# Editing a nanobody against a Gordonia DUF3263 protein

The target is a DUF3263 domain-containing protein from Gordonia.

Target sequence: MTVHQLRPNNERRNLPADNQTTPLDFLAQWYRHGGGSDQEIFETFGITSREYFSHILETLDDEHSDFSVATVAAIRSVARRRLWLAS

Starting nanobody, numbered sequentially along the chain: QVQLVESGGGSVQAGGSLRLSCAASGTISNILLLGWFRQAPGKEREGVAALEPADGDPYYADSVKGRFTVSLDNAKNTVYLQMNSLKPEDTALYYCAALLPGSDLILYGDENNYWGQGTQVTVSA

Structure prediction before any mutation:
């Protein structure tokens, strides 16, 4: 066995270290379900839902994603709702 | 400029129901979110429920899911909060709120939020 090992059981990580799920990719998977639970967000990214959805909105304002206009609008809508209610 | 006026608060026994109303007026064509917050004495304000006027799915705080329903009557520009199976823990001053477009949604400063004066809900054991 080489020096580098795969991650332990439960392949989820707090930060993308080996190009698994980005914050936008996670929300693209979960936006139809309200964006994922606070617990799932913390287990995946190691941050609070407030921090996560703030990052999403900042990312959408600063760059254009590969997602369609409709998907970006839906993602922004979920992030706005979650961040607004957590404020 | 947006004005929000709540009504429908009151006292009820645990297990009871109330329906809050919030009439919105003024320059309301651009509202992004309408919703409800609450604040109990000695606690921080918390979000309860929100929706987009443009047919977005409603969102609820975990503490009220399955008991509270937010809805909008576009013809009357009125958002409602139906509160069922009320618990003493739901006792709070309930505020209607609106979020309008602004330059910095990330910070959620007061310049983009409009608030009603609140309506009291009291749930006795």
């Amino acid at each position: 066995m080489t020096v580098h090992q795969l991650r332990p059981n439960n392949e989820r990580r707090n930060l993308p270290a080996d190009n698994q799920t980005t914050p936008l990719d996670f929300l693209a998977q979960w936006y139809r379900h309200g964006g994922g639970s606070d617990q799932e967000i913390f287990e995946t990214f190691g941050i609070t839902s407030r921090e996560y959805f703030s990052h999403i909105l900042e990312t959408l304002d600063d760059e254009h994603s590969d997602f369609s206009v409709a998907t970006v609008a839906a993602i922004r809508s979920v992030a706005r709702r979650r961040l607004w209610l957590a404020s | 400029q947006v004005q929000l006026v709540e009504s429908g608060g009151g006292s009820v026994q645990a297990g009871g129901s109330l329906r809050l109303s919030c009439a919105a007026s003024g320059t309301i064509s651009n509202i992004l979110l309408l919703g409800w917050f609450r604040q109990a004495p000695g606690k921080e304000r918390e979000g309860v429920a929100a929706l987009e006027p443009a047919d977005g799915d409603p969102y609820y705080a975990d503490s009220v899911k399955g008991r509270f329903t937010v809805s909008l009557d576009n013809a009357k520009n009125t958002v409602y909060l139906q509160m069922n199976s009320l618990k003493p823990e739901d006792t709070a001053l309930y505020y209607c709120a609106a979020l309008l477009p602004g330059s910095d949604l990330i910070l959620y400063g007061d310049e983009n939020n409009y608030w009603g004066q609140g309506t009291q809900v009291t749930v006795s054991a």

All structures and binding effects described here are computed predictions, not experimental measurements.

1. The binder's Leu99, in CDR3, rests against the target's Trp84, so what does Leu99→Ile do? Predicted binding is reduced, and the starting design remains the template, the design on which edits are made. The candidate has no reliable bound structure. Isoleucine matches leucine in size but branches closer to the backbone, which may fit poorly beside the tryptophan ring.

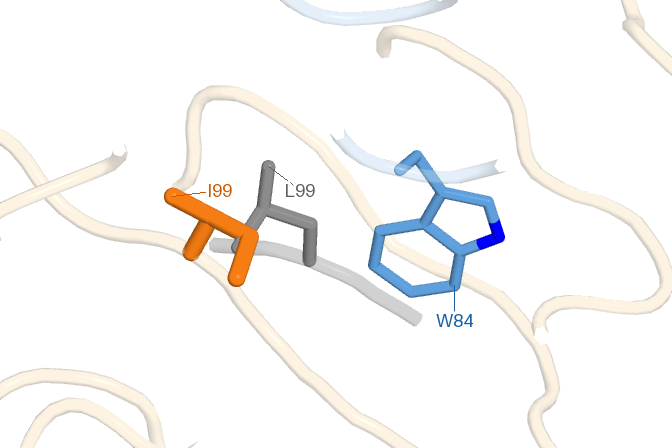
Leu99→Ile is shown with the target's Trp84, with the old side chain in gray, the new one in orange and the target in blue. In every panel, a dashed line is a polar contact in that particular model; some don't hold up in repeat predictions, and the text doesn't count them.

2. What follows from Asn30→Ser + Tyr108→Leu, where Asn30 in CDR1 has no lasting target contact and Tyr108 in CDR3 lies against the target's Leu83? Predicted binding improves, and this candidate becomes the template. Ser30 stays free of the target, while Leu108 meets its Trp84 and Ser87. Elsewhere, binder Asp57 loses a backbone hydrogen bond to target Arg81, and binder Asp62 nears the similarly charged target Asp38. The new packing may outweigh those costs, but neither edit is tested alone.

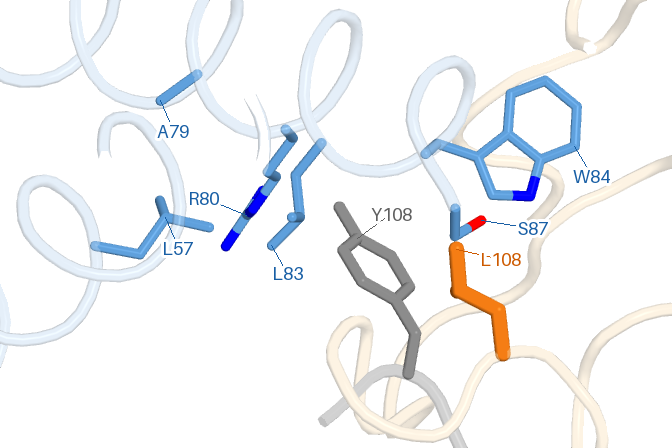
Tyr108→Leu is shown among target residues including Leu83, Trp84 and Ser87.

3. Leu33 in CDR1 contacts the target's Arg81 and Trp84, and Ala50 in CDR2 its Trp84 and Leu85. How does Leu33→Tyr + Ala50→His fare? It greatly reduces predicted binding, and the template stands. No dependable bound arrangement emerges. Two added rings may crowd Trp84, though either edit could be responsible.

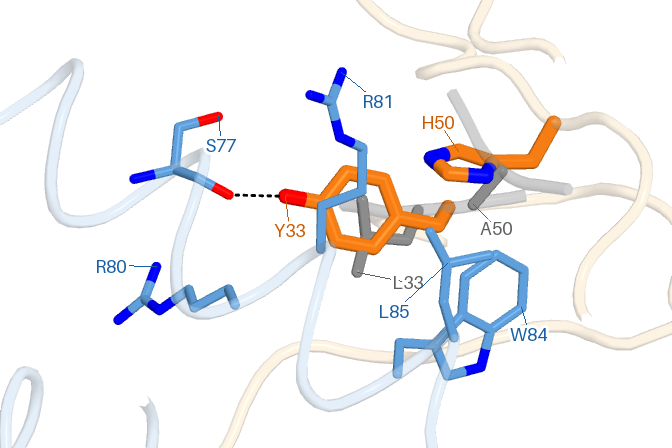
Leu33→Tyr + Ala50→His appears with target residues including Arg81, Trp84 and Leu85.

4. What happens with Asn113→Lys, at a CDR3 position that hydrogen-bonds to the target's Trp84? Predicted binding is reduced, so the edit is dropped. Lys113 leans on Trp84 and hydrogen-bonds to target Ser87 instead. The Asp62 charge conflict disappears, but so does a backbone hydrogen bond between binder Gly47 and target Leu85. The new bond probably cannot make up for those lost.

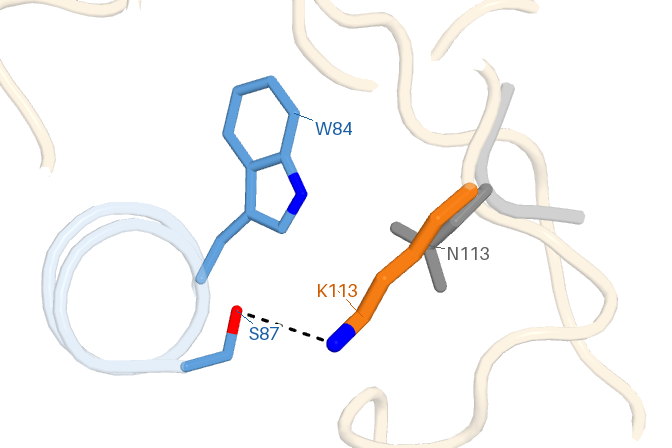
Asn113→Lys is drawn with the target's Trp84 and Ser87.

5. Leu32 in CDR1 only grazes the target's Arg80. What is the effect of Leu32→Met? Predicted binding is essentially unchanged, and the template keeps leucine. The flexible methionine does settle against Arg80, but extra nonpolar contact with this charged residue seems to be worth little.

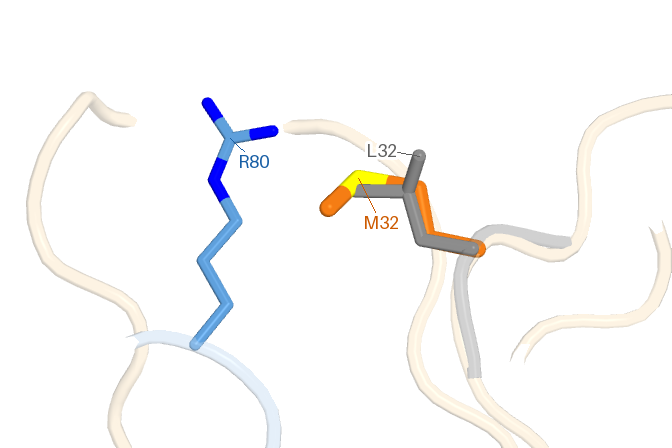
Leu32→Met is shown with the target's Arg80.

6. How does the binder respond to Leu33→Phe + Glu52→Lys, given that Leu33 touches the target's Arg81 and Trp84 and Glu52 in CDR2 hydrogen-bonds to its Ser77? Predicted binding is sharply reduced, and neither edit is kept. The candidate cannot be placed on the target with confidence. Phenylalanine may be too bulky, or lysine may be repelled by the target's nearby arginines; the two effects cannot be separated here.

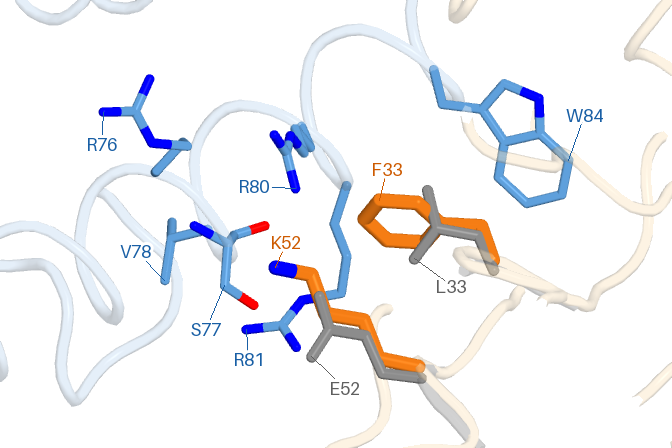
Leu33→Phe + Glu52→Lys is laid onto the template's pose, with target residues including Ser77, Arg81 and Trp84.

7. Asp57 in CDR2 brushes the target's Arg81, while Leu99 lies on its Trp84. What comes of Asp57→Ser + Leu99→Phe? The result is a large reduction in predicted binding, so the template stays. With the bound structure uncertain, any reason is tentative: phenylalanine may overfill the space beside Trp84, and serine removes a negative charge near Arg81.

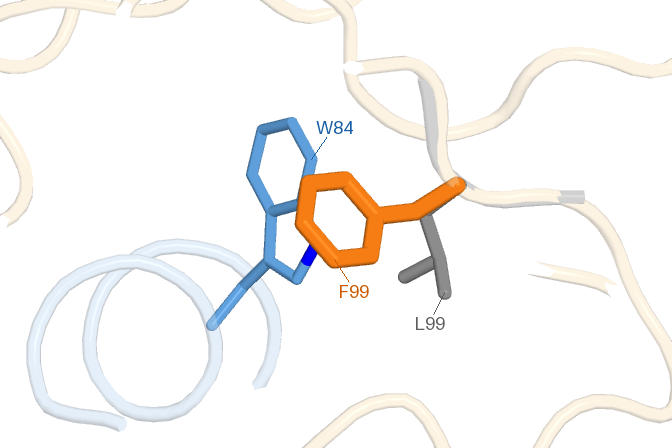
Leu99→Phe is laid onto the template's pose beside the target's Trp84.

8. Does Gly109→Asp matter, at a CDR3 position with no persistent target contact? Predicted binding stays about the same, and the edit is not adopted. Aspartate finds no steady partner either, which suggests that the loop has room for a side chain here but little use for this one.

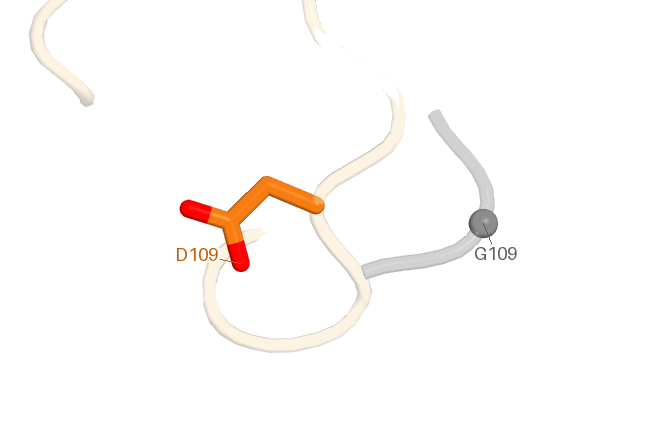
Gly109→Asp is shown with the old binder laid onto the new pose and no target residue near enough to draw.

9. Ala97, at the start of CDR3, sits against the target's Trp84. What does Ala97→Leu bring? Predicted binding is greatly reduced, and alanine stays. No trustworthy complex is obtained. Alanine's methyl group probably already fills the available space, leaving leucine to collide with the tryptophan or with the binder itself.

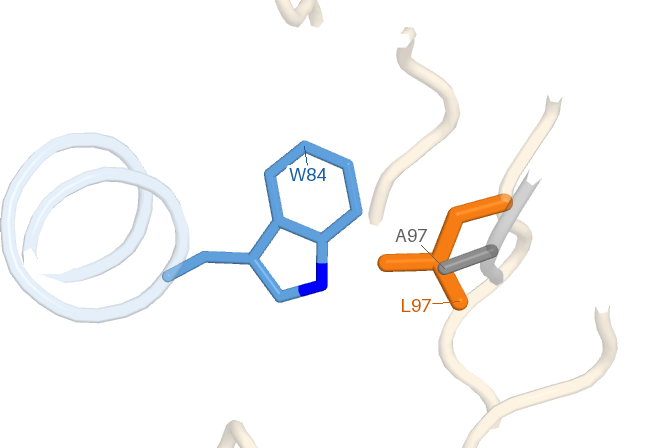
Ala97→Leu appears with the target's Trp84.

10. What about Leu33→Val + Asp57→Thr, where Leu33 meets the target's Arg81 and Trp84 and Asp57 only just reaches Arg81? The pair reduces predicted binding and is set aside. Val33 keeps leucine's partners and adds target Arg80, Thr57 makes a backbone hydrogen bond to Arg81, and binder Glu52 also comes against Arg81. These gains do not explain the result. Valine may fill the space less well, or the charge of Asp57 may be missed.

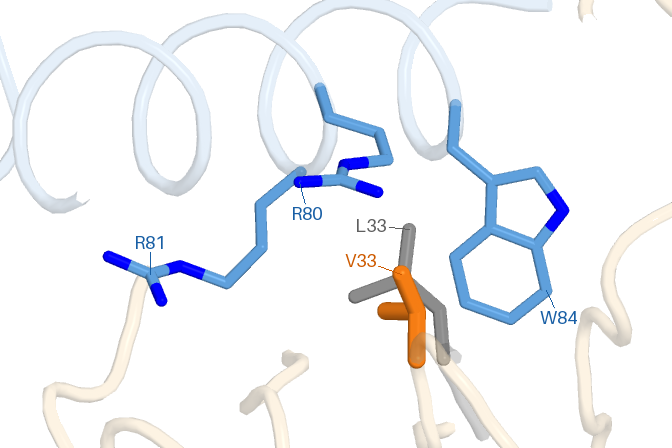
Leu33→Val is drawn with the target's Arg80, Arg81 and Trp84.

11. How does Leu99→Asn fare, putting a polar side chain where leucine touches the target's Trp84? It leaves predicted binding about level, and the template retains Leu99. Asn99 still lies against the ring. Asparagine resembles leucine in size and branch point, unlike the earlier-branching isoleucine or the larger phenylalanine, so shape seems to count for more than hydrophobicity here.

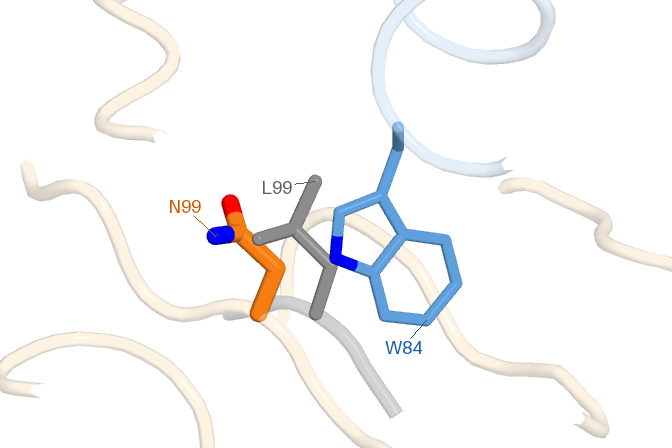
Leu99→Asn is shown with the target's Trp84.

12. What does Leu32→Glu do, where leucine makes only glancing contact with the target's Arg80? Predicted binding is improved, and the edit enters the template. Glu32 forms a salt bridge with Arg80. In CDR3, Ser103 gains a backbone hydrogen bond to the same arginine and Leu105 reaches target Trp84, while binder Asp62 is no longer close to target Asp38. Since methionine makes no difference at position 32, the complementary charge is the likely cause.

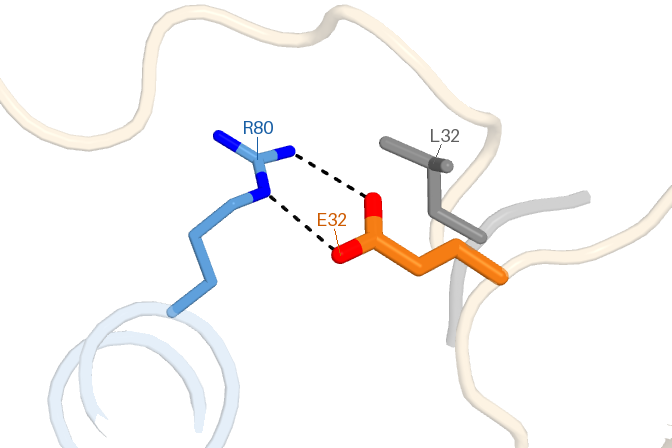
Leu32→Glu appears with the target's Arg80.

13. With Ser103 in CDR3 making that backbone hydrogen bond to the target's Arg80, what follows from Ser103→Gln? Predicted binding is severely reduced, so serine is retained. The candidate has no well-defined position on the target. Although a backbone bond need not depend on the side chain, a small residue may be what lets this loop take the required shape.

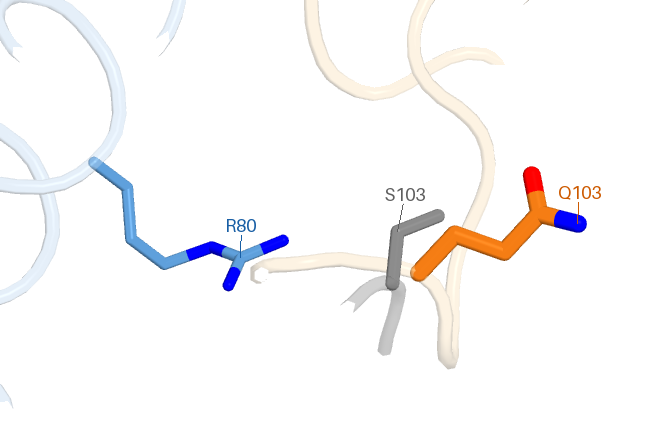
Ser103→Gln is laid onto the template's pose next to the target's Arg80.

14. Ser103 bonds to the target's Arg80, and nearby Leu105 lies across its Arg80, Leu83 and Trp84. How does Ser103→Arg + Leu105→Phe turn out? Predicted binding is reduced, and both edits are discarded. Phe105 keeps the same partners, but Arg103 loses the bond and merely skims Arg80. Binder Tyr59 also parts from target Gly34, and binder Ile106 from target Glu58. A long, positive side chain near Arg80 plausibly unsettles the loop, though phenylalanine may contribute.

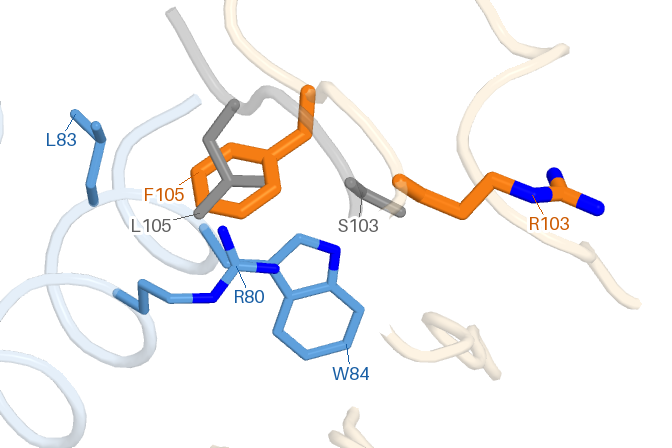
Ser103→Arg + Leu105→Phe is drawn with the target's Arg80, Leu83 and Trp84.

15. Leu100 in CDR3 scarcely reaches the target's Arg80, so what does Leu100→Tyr do? There is no appreciable change in predicted binding, and the template is kept. Tyr100 remains just as marginal. Binder Gly102 gains a backbone hydrogen bond to Arg80, while Leu105 and Ile106 lose contact with the target's Trp84 and Glu58, respectively. These shifts may roughly cancel.

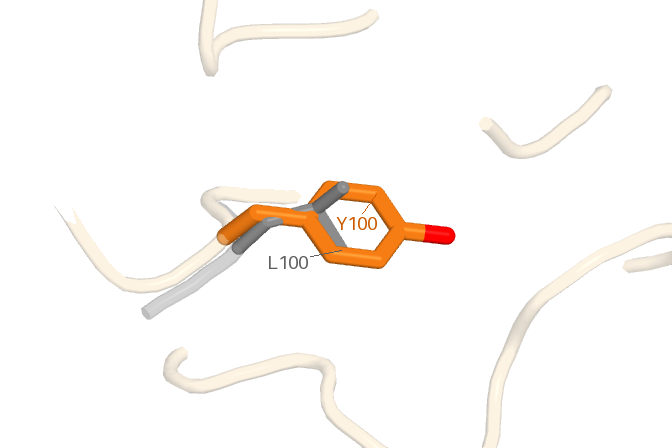
Leu100→Tyr is shown with no target residue close enough to draw.

16. Glu52 in CDR2 now has both a hydrogen bond to the target's Ser77 and a salt bridge with its Arg81. What results from Glu52→Phe? Predicted binding improves, and the candidate becomes the template. Phe52 gives up those polar bonds and rests against both residues. An aromatic ring can lie favorably along an arginine and costs less to remove from water than a carboxylate, which may explain the gain.

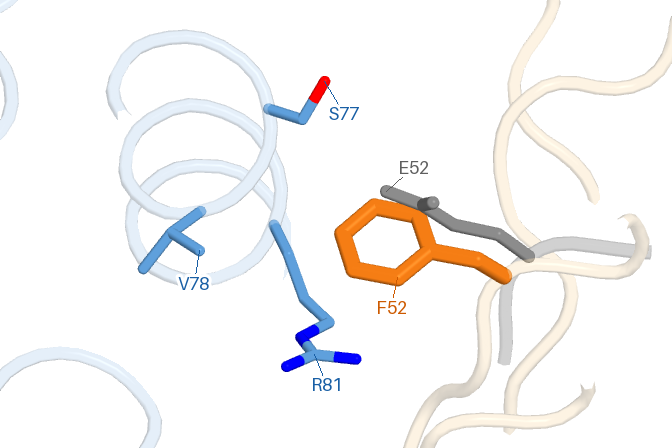
Glu52→Phe appears with the target's Ser77, Val78 and Arg81.

The best design overall is candidate 16, which carries Asn30→Ser + Leu32→Glu + Glu52→Phe + Tyr108→Leu. Its predicted binding is greatly improved over the start, and its interface is modelled with confidence.

Final sequence: QVQLVESGGGSVQAGGSLRLSCAASGTISSIELLGWFRQAPGKEREGVAALFPADGDPYYADSVKGRFTVSLDNAKNTVYLQMNSLKPEDTALYYCAALLPGSDLILLGDENNYWGQGTQVTVSA

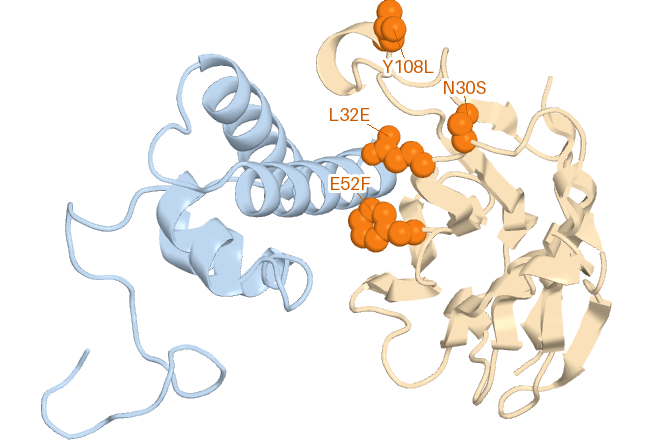
The whole final complex shows the target in pale blue and the binder in pale orange, with side chains that differ from the start as orange spheres.

The predictions favor a binder that closely encloses the target's helical Trp84 and Leu85. The binder's Leu33, Phe37, Ala50, Ala97, Leu99 and Leu105 surround Trp84, and Asn113 hydrogen-bonds to it. Phe37, Ala50, Tyr59 and the Gly47 backbone hold Leu85, with Tyr59 also bonding to target Arg82. Position 97 appears to need a small side chain, and position 99 a leucine-like shape.

The target's Arg80 and Arg81 favor different partners. Arg80 suits an acidic residue at binder position 32 and a small one at 103. Arg81 suits an aromatic ring at 52, with binder Asp57 supplying a salt bridge and a backbone hydrogen bond in the final model. Binder Asp62 is again near target Asp38, a possible repulsion that no candidate tests directly.

The predictions argue against extra bulk at binder positions 97 and 103, branching next to the backbone at 99, and lysine at 113. Rings at 33, 50 or 99 and a positive charge at 52 also look unfavorable, although that evidence comes only from paired edits.